A binder for this site on the Veillonella regulatory protein RecX faces a mixed chemical problem: methionine, leucine and aromatic side chains lie among charged groups, and covering the former risks stripping water from the latter. The binder here is a nanobody, with residues numbered sequentially along each chain. All structures and effects on binding come from a computational model of the interface, and none is measured.

Target sequence: MGFKRKTVDTYEAAMDQAMRFLSARFLSCMELRQKLRQKKVPGELIERVEQRLLELGYLDDERLSKEALRLYMEAEKYSIVYIRQKMQQRGLSIGSAFSSYDETVAAKRILQQKGLWPFEDDSYVYMDDDTDINMDGLSEVYDTAQINTATCQATQYKIMKILHNRGFSMHTIREIVAMYEADTSRNV

Starting nanobody: QLQLVESGGGLVQPGGSLRLSCEASGSISSINIMAWYRQAPGKQRELVAWINRNGIPYYADSVKGRFTISRDNAKNTVYLQMNSLRPEDTAIYYCAAYSRASGDYSEHWGKGTPVTVSS

The predicted pose of the binder on its target:
Amino acid sequence: MGFKRKTVDTYEAAMDQAMRFLSARFLSCMELRQKLRQKKVPGELIERVEQRLLELGYLDDERLSKEALRLYMEAEKYSIVYIRQKMQQRGLSIGSAFSSYDETVAAKRILQQKGLWPFEDDSYVYMDDDTDINMDGLSEVYDTAQINTATCQATQYKIMKILHNRGFSMHTIREIVAMYEADTSRNV
Amino acid sequence: QLQLVESGGGLVQPGGSLRLSCEASGSISSINIMAWYRQAPGKQRELVAWINRNGIPYYADSVKGRFTISRDNAKNTVYLQMNSLRPEDTAIYYCAAYSRASGDYSEHWGKGTPVTVSS
Repeated sequence: MGFKRKTVDTYEAAMDQAMRFLSARFLSCMELRQKLRQKKVPGELIERVEQRLLELGYLDDERLSKEALRLYMEAEKYSIVYIRQKMQQRGLSIGSAFSSYDETVAAKRILQQKGLWPFEDDSYVYMDDDTDINMDGLSEVYDTAQINTATCQATQYKIMKILHNRGFSMHTIREIVAMYEADTSRNV
Repeated sequence: QLQLVESGGGLVQPGGSLRLSCEASGSISSINIMAWYRQAPGKQRELVAWINRNGIPYYADSVKGRFTISRDNAKNTVYLQMNSLRPEDTAIYYCAAYSRASGDYSEHWGKGTPVTVSS
């Protein structure tokens, strides 16, 4: 047996384990309790450790909730649903500041990072060498227009799929697609 | 066995700055959490700031944006840079360290350094 699990059955050992967890990152009360349970710390010791860490200020769910929410919102790359789920998973509360969060901004940023927003269709831009427009040019214009339409529709579908998979609302997705359509029409 | 000695306190005018230092008698690189507390006359001791082993800080709301905690493991020292000081920052400031010694948790406290913010 190459490893034996240390039994955590004293207050000092439980506190040592809790401080080791806090050394790496801030934790909510729920997260700390879960980690101590995973180490088989008795429930009465978990309660004593939690109370002492609250007294010392090393646990502060209200503060952690405000900071975590601020970081998610400022990152501008998450849907509303994603943020709610992550906060809930950590046992954190969502304050009133979240009502001002516009996930449309995050959706645009995701698409920009993937090269999908703002999008100029290269098949829309006729060859710049001032390629002469002739009978083939007229036929090419029709073919280019058909290619642009198909490319635009394929890109719209890709946009919808990406945003849906990331938890953006249908309202947000429809707004983004409408903005994309308006932008693409103006460039044609 | 770990001893903590605070320094850098004194008298300063409102709006002024002070830098508190807490020097440890041994290496702080293995110390899990270093903290600053303060106790004003007639009040309970309150947390001001703490910094974990990875250098990630926490600040009480009353000092956020004005105070900065840092640790220098090479010098075995933790600092509190206090800017834009107000009369309500007047207190005795204590350094604290929470570390594992011989496999058990231990708490260490300094004697405190007084800070007075007054004209």

Initially, binder Ile33, Trp50, Tyr98 and Tyr105 cover a patch formed by target Met15, Met19, Phe26, Leu56 and Tyr58, with salt bridges nearby. Each variant is made from, and compared with, the best design so far, called the parent.

The variant N32T+W50Q+R100H is strongly disfavored by the calculation. In the parent, Asn32 of CDR1 only grazes the target, Trp50 of CDR2 rests against target Phe26 and Tyr58, and Arg100 of CDR3 pairs with target Asp16. Polar glutamine may suit the aromatic surface poorly, but the variant has no reliable pose in which to check this.

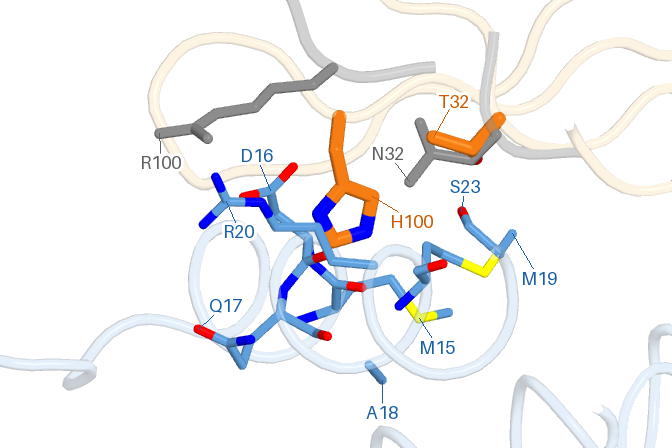
R100H and N32T overlaid on the parent pose near target Asp16, Arg20 and Ser23, with old side chains gray, new ones orange and target residues blue. These views use one predicted model apiece and draw its polar contacts as dashes; only those that persist from model to model count as bonds in the text.

I33W+R100G is predicted to weaken binding. Ile33 of CDR1 contacts target Met19 and Tyr58, and tryptophan may be too bulky for that space, while glycine removes the salt bridge to target Asp16. The new complex is too uncertain to separate these effects.

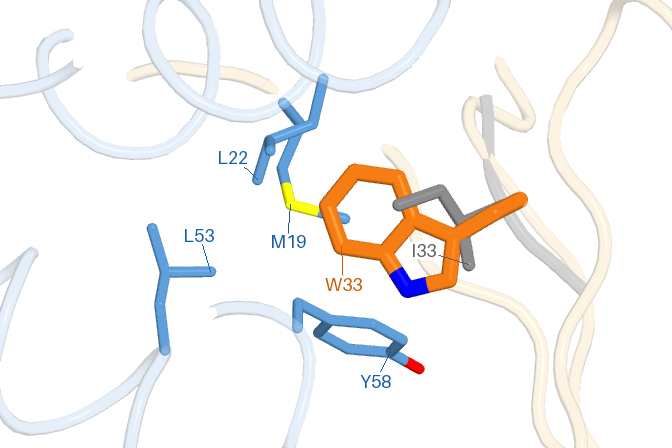
I33W overlaid on the parent pose beside target Met19, Leu22 and Tyr58.

With N32W+N52S+Y105V, the modelled interface deteriorates sharply, leaving no dependable pose. Asn52 of CDR2 hydrogen-bonds to the backbone of target Ser23 in the parent, and Tyr105 of CDR3 lies across target Met15, Asp16 and Met19. The shorter serine and valine may fail to reach those partners.

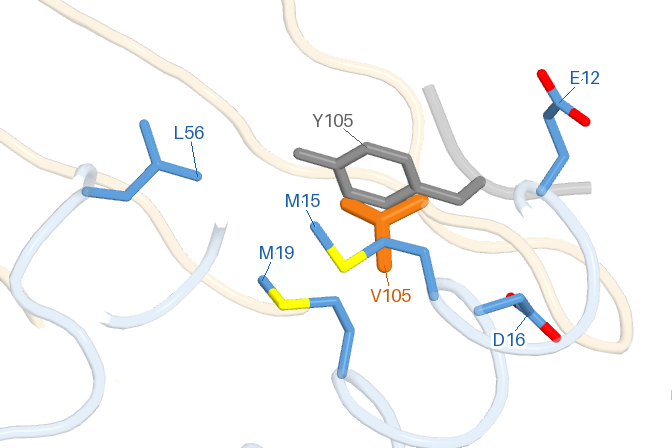
Y105V in the parent pose, with target Met15, Asp16 and Met19.

The calculation also heavily disfavors N32V+I33V+Y59L. Valine trims a carbon from the side chain facing target Met19 and Tyr58, possibly loosening the fit. Tyr59 of CDR2 bonds to target Arg63 through its backbone, which leucine could also do, although the variant's own contacts remain uncertain.

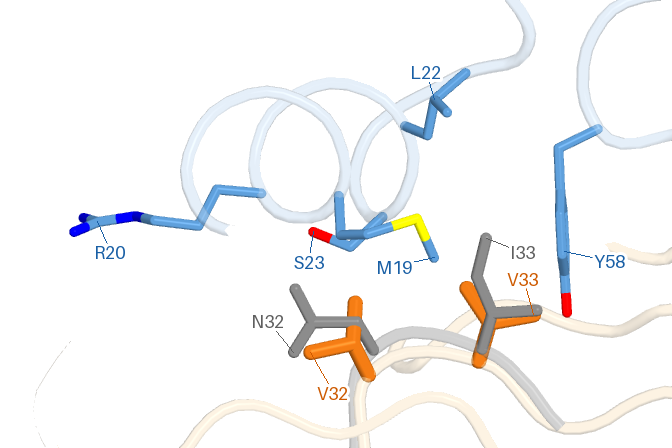
I33V and N32V near target Met19, Ser23 and Tyr58.

W50I+Y98F is predicted to weaken binding greatly. Isoleucine shrinks the side chain facing target Phe26 and Tyr58, and phenylalanine removes the hydroxyl from a CDR3 ring that meets target Met19, Leu56 and Tyr58. Both replacements are hydrophobic, and without a trustworthy pose the size of the loss is unexplained.

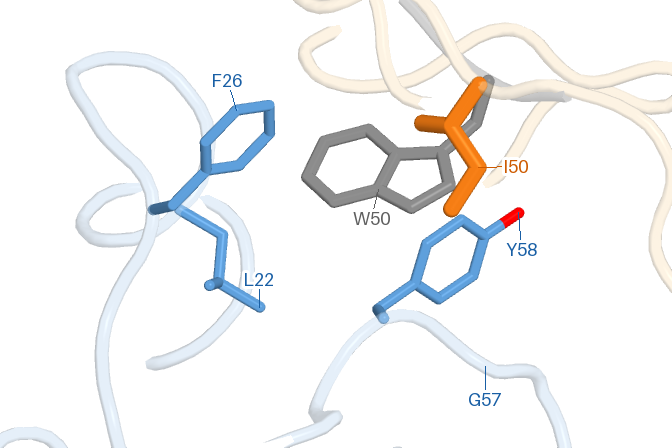
W50I superimposed on the parent pose beside target Phe26 and Tyr58.

For P57T+Y98I+R100D, the modelled interface deteriorates severely, and the binder cannot be placed with confidence. Pro57 of CDR2 only brushes target Phe26 in the parent. Likelier causes are the loss of the flat ring at binder position 98 and repulsion between the new aspartate and target Asp16.

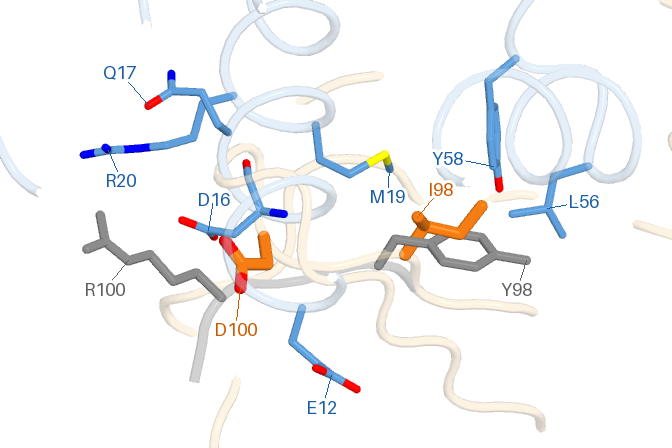
Y98I and R100D on the parent pose, with target Asp16, Met19, Leu56 and Tyr58.

N32D+N54M+Y98E is strongly disfavored by the calculation. Binder Asn32 and, in CDR2, Asn54 make only marginal contacts around target Ser23. Glutamate at position 98 would bring a charge against target Met19 and Leu56, probably at a high cost in lost hydration, though no firm pose confirms this.

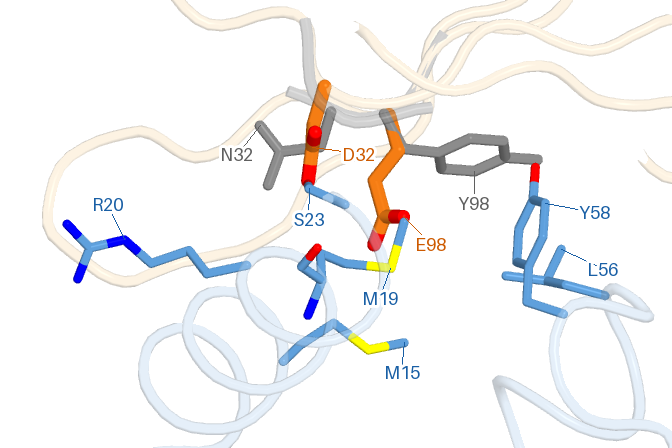
Y98E and N32D overlaid on the parent pose near target Met19, Ser23 and Leu56.

Predicted binding weakens greatly with N52E+R53K+R100Y. Arg53 of CDR2 has no lasting target contact to lose, but the other replacements alter the hydrogen-bonding partner of target Ser23 and abolish the salt bridge to target Asp16. Glutamate, unlike asparagine, lacks a side-chain hydrogen-bond donor, which may matter, but the new geometry is unresolved.

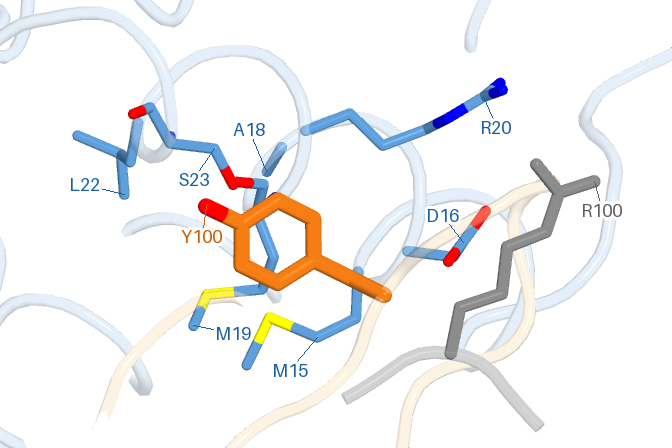
R100Y in the parent pose, near target Asp16, Met19 and Arg20.

Y58L+Y98F+R100G is favored by the calculation and becomes the parent. In CDR2, Leu58 keeps the contacts with target Phe26 and Arg63 while giving up a hydrogen bond to target Asp60. Binder Phe98 covers the same residues as the tyrosine it replaces. Gly100 forfeits the salt bridge to target Asp16 but also removes a positive charge near target Arg20, and the backbone of binder Gly103 now bonds to Asp16. Less repulsion and a more flexible loop may outweigh the losses, which include the contact of binder Ile33 with target Met19 and the pairing of binder Asp61 with target Arg63.

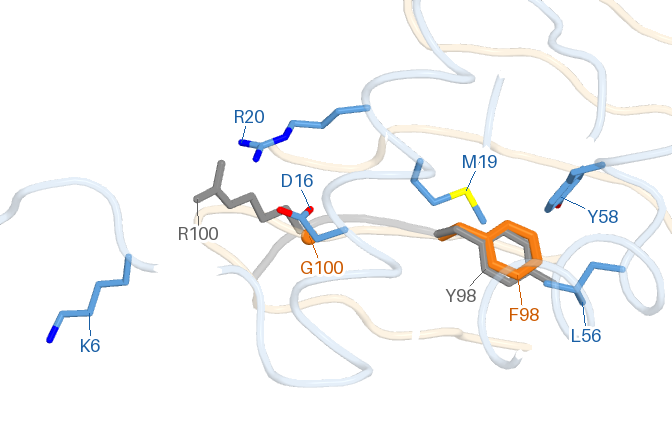
Y98F and R100G with target Asp16, Met19, Arg20, Leu56 and Tyr58.

With F98W+A101Y+S102Y, the modelled interface deteriorates markedly. All three replacements enlarge CDR3, where Ala101 and Ser102 only skim target Asp16. Crowding, either there or against target Met19 and Leu56, is plausible, but no reliable pose emerges.

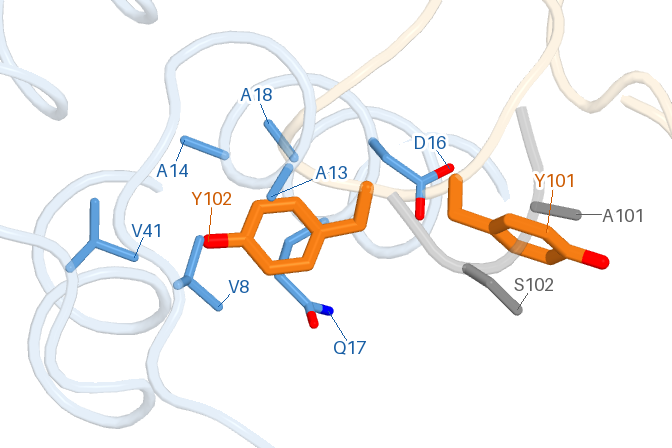
S102Y and A101Y superimposed on the parent pose near target Ala13, Asp16 and Gln17.

L58F+G100S+A101V is predicted to weaken binding substantially. A rigid ring replaces the leucine facing target Phe26 and Arg63, and two small residues near target Asp16 grow. These could disturb the packing or restrict the CDR3 backbone, although the variant's placement is too doubtful to say.

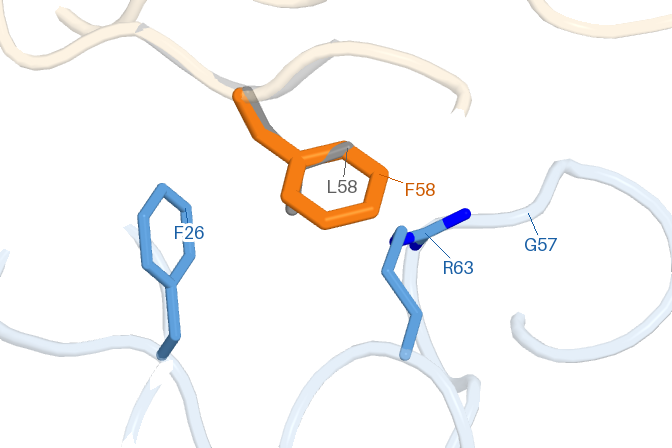
L58F on the parent pose, beside target Phe26 and Arg63.

With W50I+P57M, the modelled interface improves, and both replacements are carried forward. Ile50 keeps contact with target Tyr58 but loses target Phe26, which Met57, like the proline, only brushes. Binder Ile33 regains target Met19, perhaps because the smaller residue at position 50 lets the surfaces settle together. W50I and Y98F, disfavored as a pair in the starting design, now coexist in the parent, showing how much a replacement depends on its context.

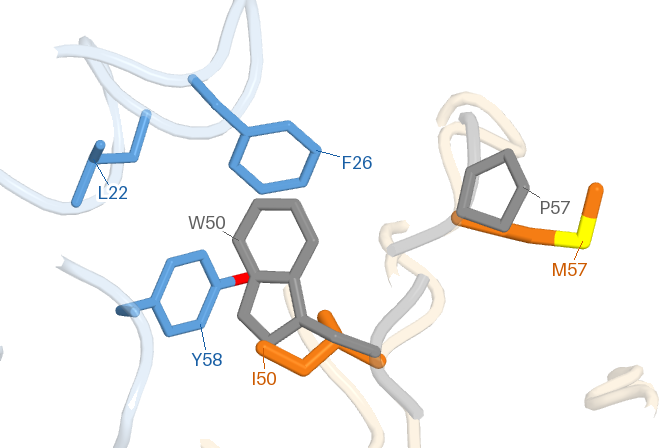
W50I and P57M with target Leu22, Phe26 and Tyr58.

The calculation strongly disfavors N52T+L58M. The binder leaves target Ser23 and Phe26 for a different surface, where its Thr52 meets target Met160 and its Met58 lies among target Tyr157, Met160, Lys161 and His164. Losing the asparagine's hydrogen bond may destabilize the original arrangement, though neither replacement is tested alone.

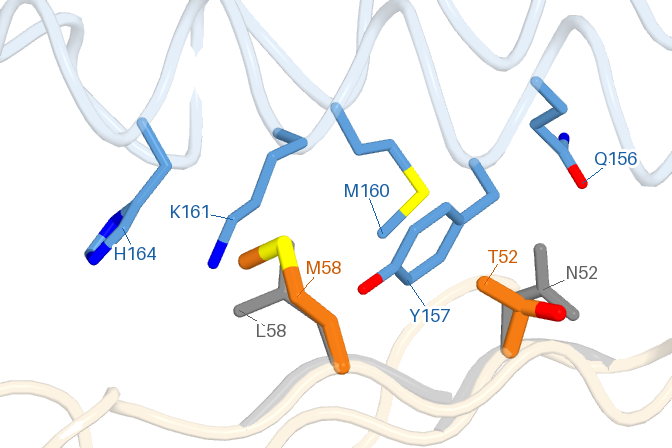
L58M and N52T, with the parent laid onto the new pose, near target Tyr157, Met160, Lys161 and His164.

I50W+L58W+S102G is predicted to weaken binding greatly. The tryptophans keep their predecessors' partners, target Tyr58 for Trp50 and target Phe26 and Arg63 for Trp58, while Gly102 loses a faint contact with target Asp16. However, the pose shifts, separating binder Ile56 from target Phe26 and binder Lys64 from target Glu67. The two large rings may displace their neighbors.

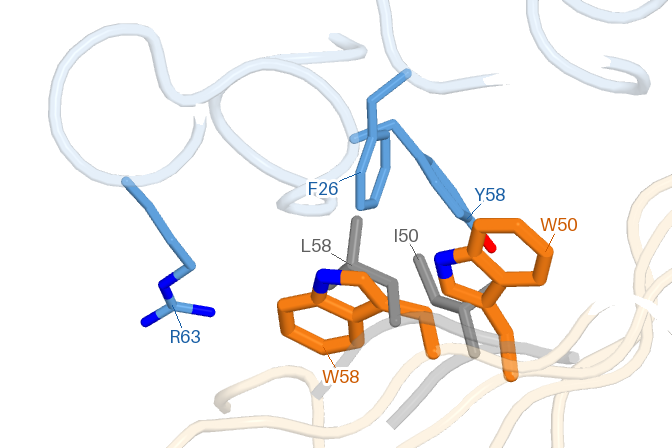
L58W and I50W against target Phe26, Tyr58 and Arg63.

N32T+I33F+S102H is predicted to strengthen binding and is retained. Where Ile33 reaches target Met19 and Tyr58, Phe33 also reaches Leu22, Ser23 and Phe26. Binder Thr32 makes no persistent contact, and His102 only grazes target Asp16 and Arg20. A phenyl ring filling out the hydrophobic patch is the likeliest explanation, although no variant isolates it.

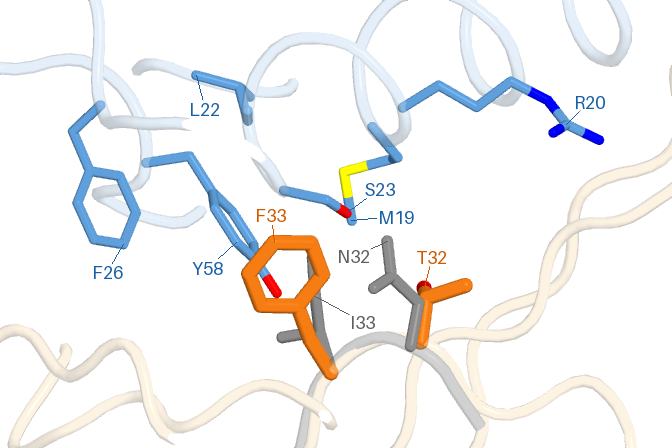
I33F and N32T with target Met19, Leu22, Ser23, Phe26 and Tyr58.

This last variant is the best overall, and the calculation favors it greatly over the start. It carries N32T+I33F+W50I+P57M+Y58L+Y98F+R100G+S102H.

Final nanobody: QLQLVESGGGLVQPGGSLRLSCEASGSISSITFMAWYRQAPGKQRELVAIINRNGIMLYADSVKGRFTISRDNAKNTVYLQMNSLRPEDTAIYYCAAFSGAHGDYSEHWGKGTPVTVSS

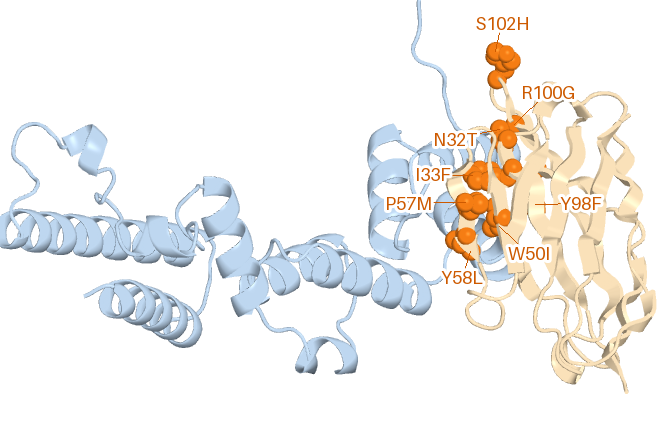
The final complex, with the target pale blue, the binder pale orange and side chains that differ from the start as orange spheres.

The predictions favor a hydrophobic center of carefully matched size. Phenylalanines at binder positions 33 and 98 share target Met19 and Tyr58, aliphatic residues at binder positions 50, 56 and 58 cover target Tyr58 and Phe26, and binder Tyr105 lies over target Met15 and Met19. Around this center, binder Tyr37 and Asn52 hydrogen-bond to the target backbone, while binder Asp61, Lys64 and Glu107 pair with target Lys66, Glu67 and Arg52, respectively. Near target Asp16, the favored CDR3 has small residues at positions 100, 101 and 103 and bonds through its backbone.

Disfavored variants suggest avoiding polar or charged side chains at binder positions 50 and 98, tryptophan at 33, 58 or 98, added bulk at 101, and the loss of Asn52 or Tyr105. Because every variant combines replacements, these are predicted preferences for combinations, and each may shift with its neighbors.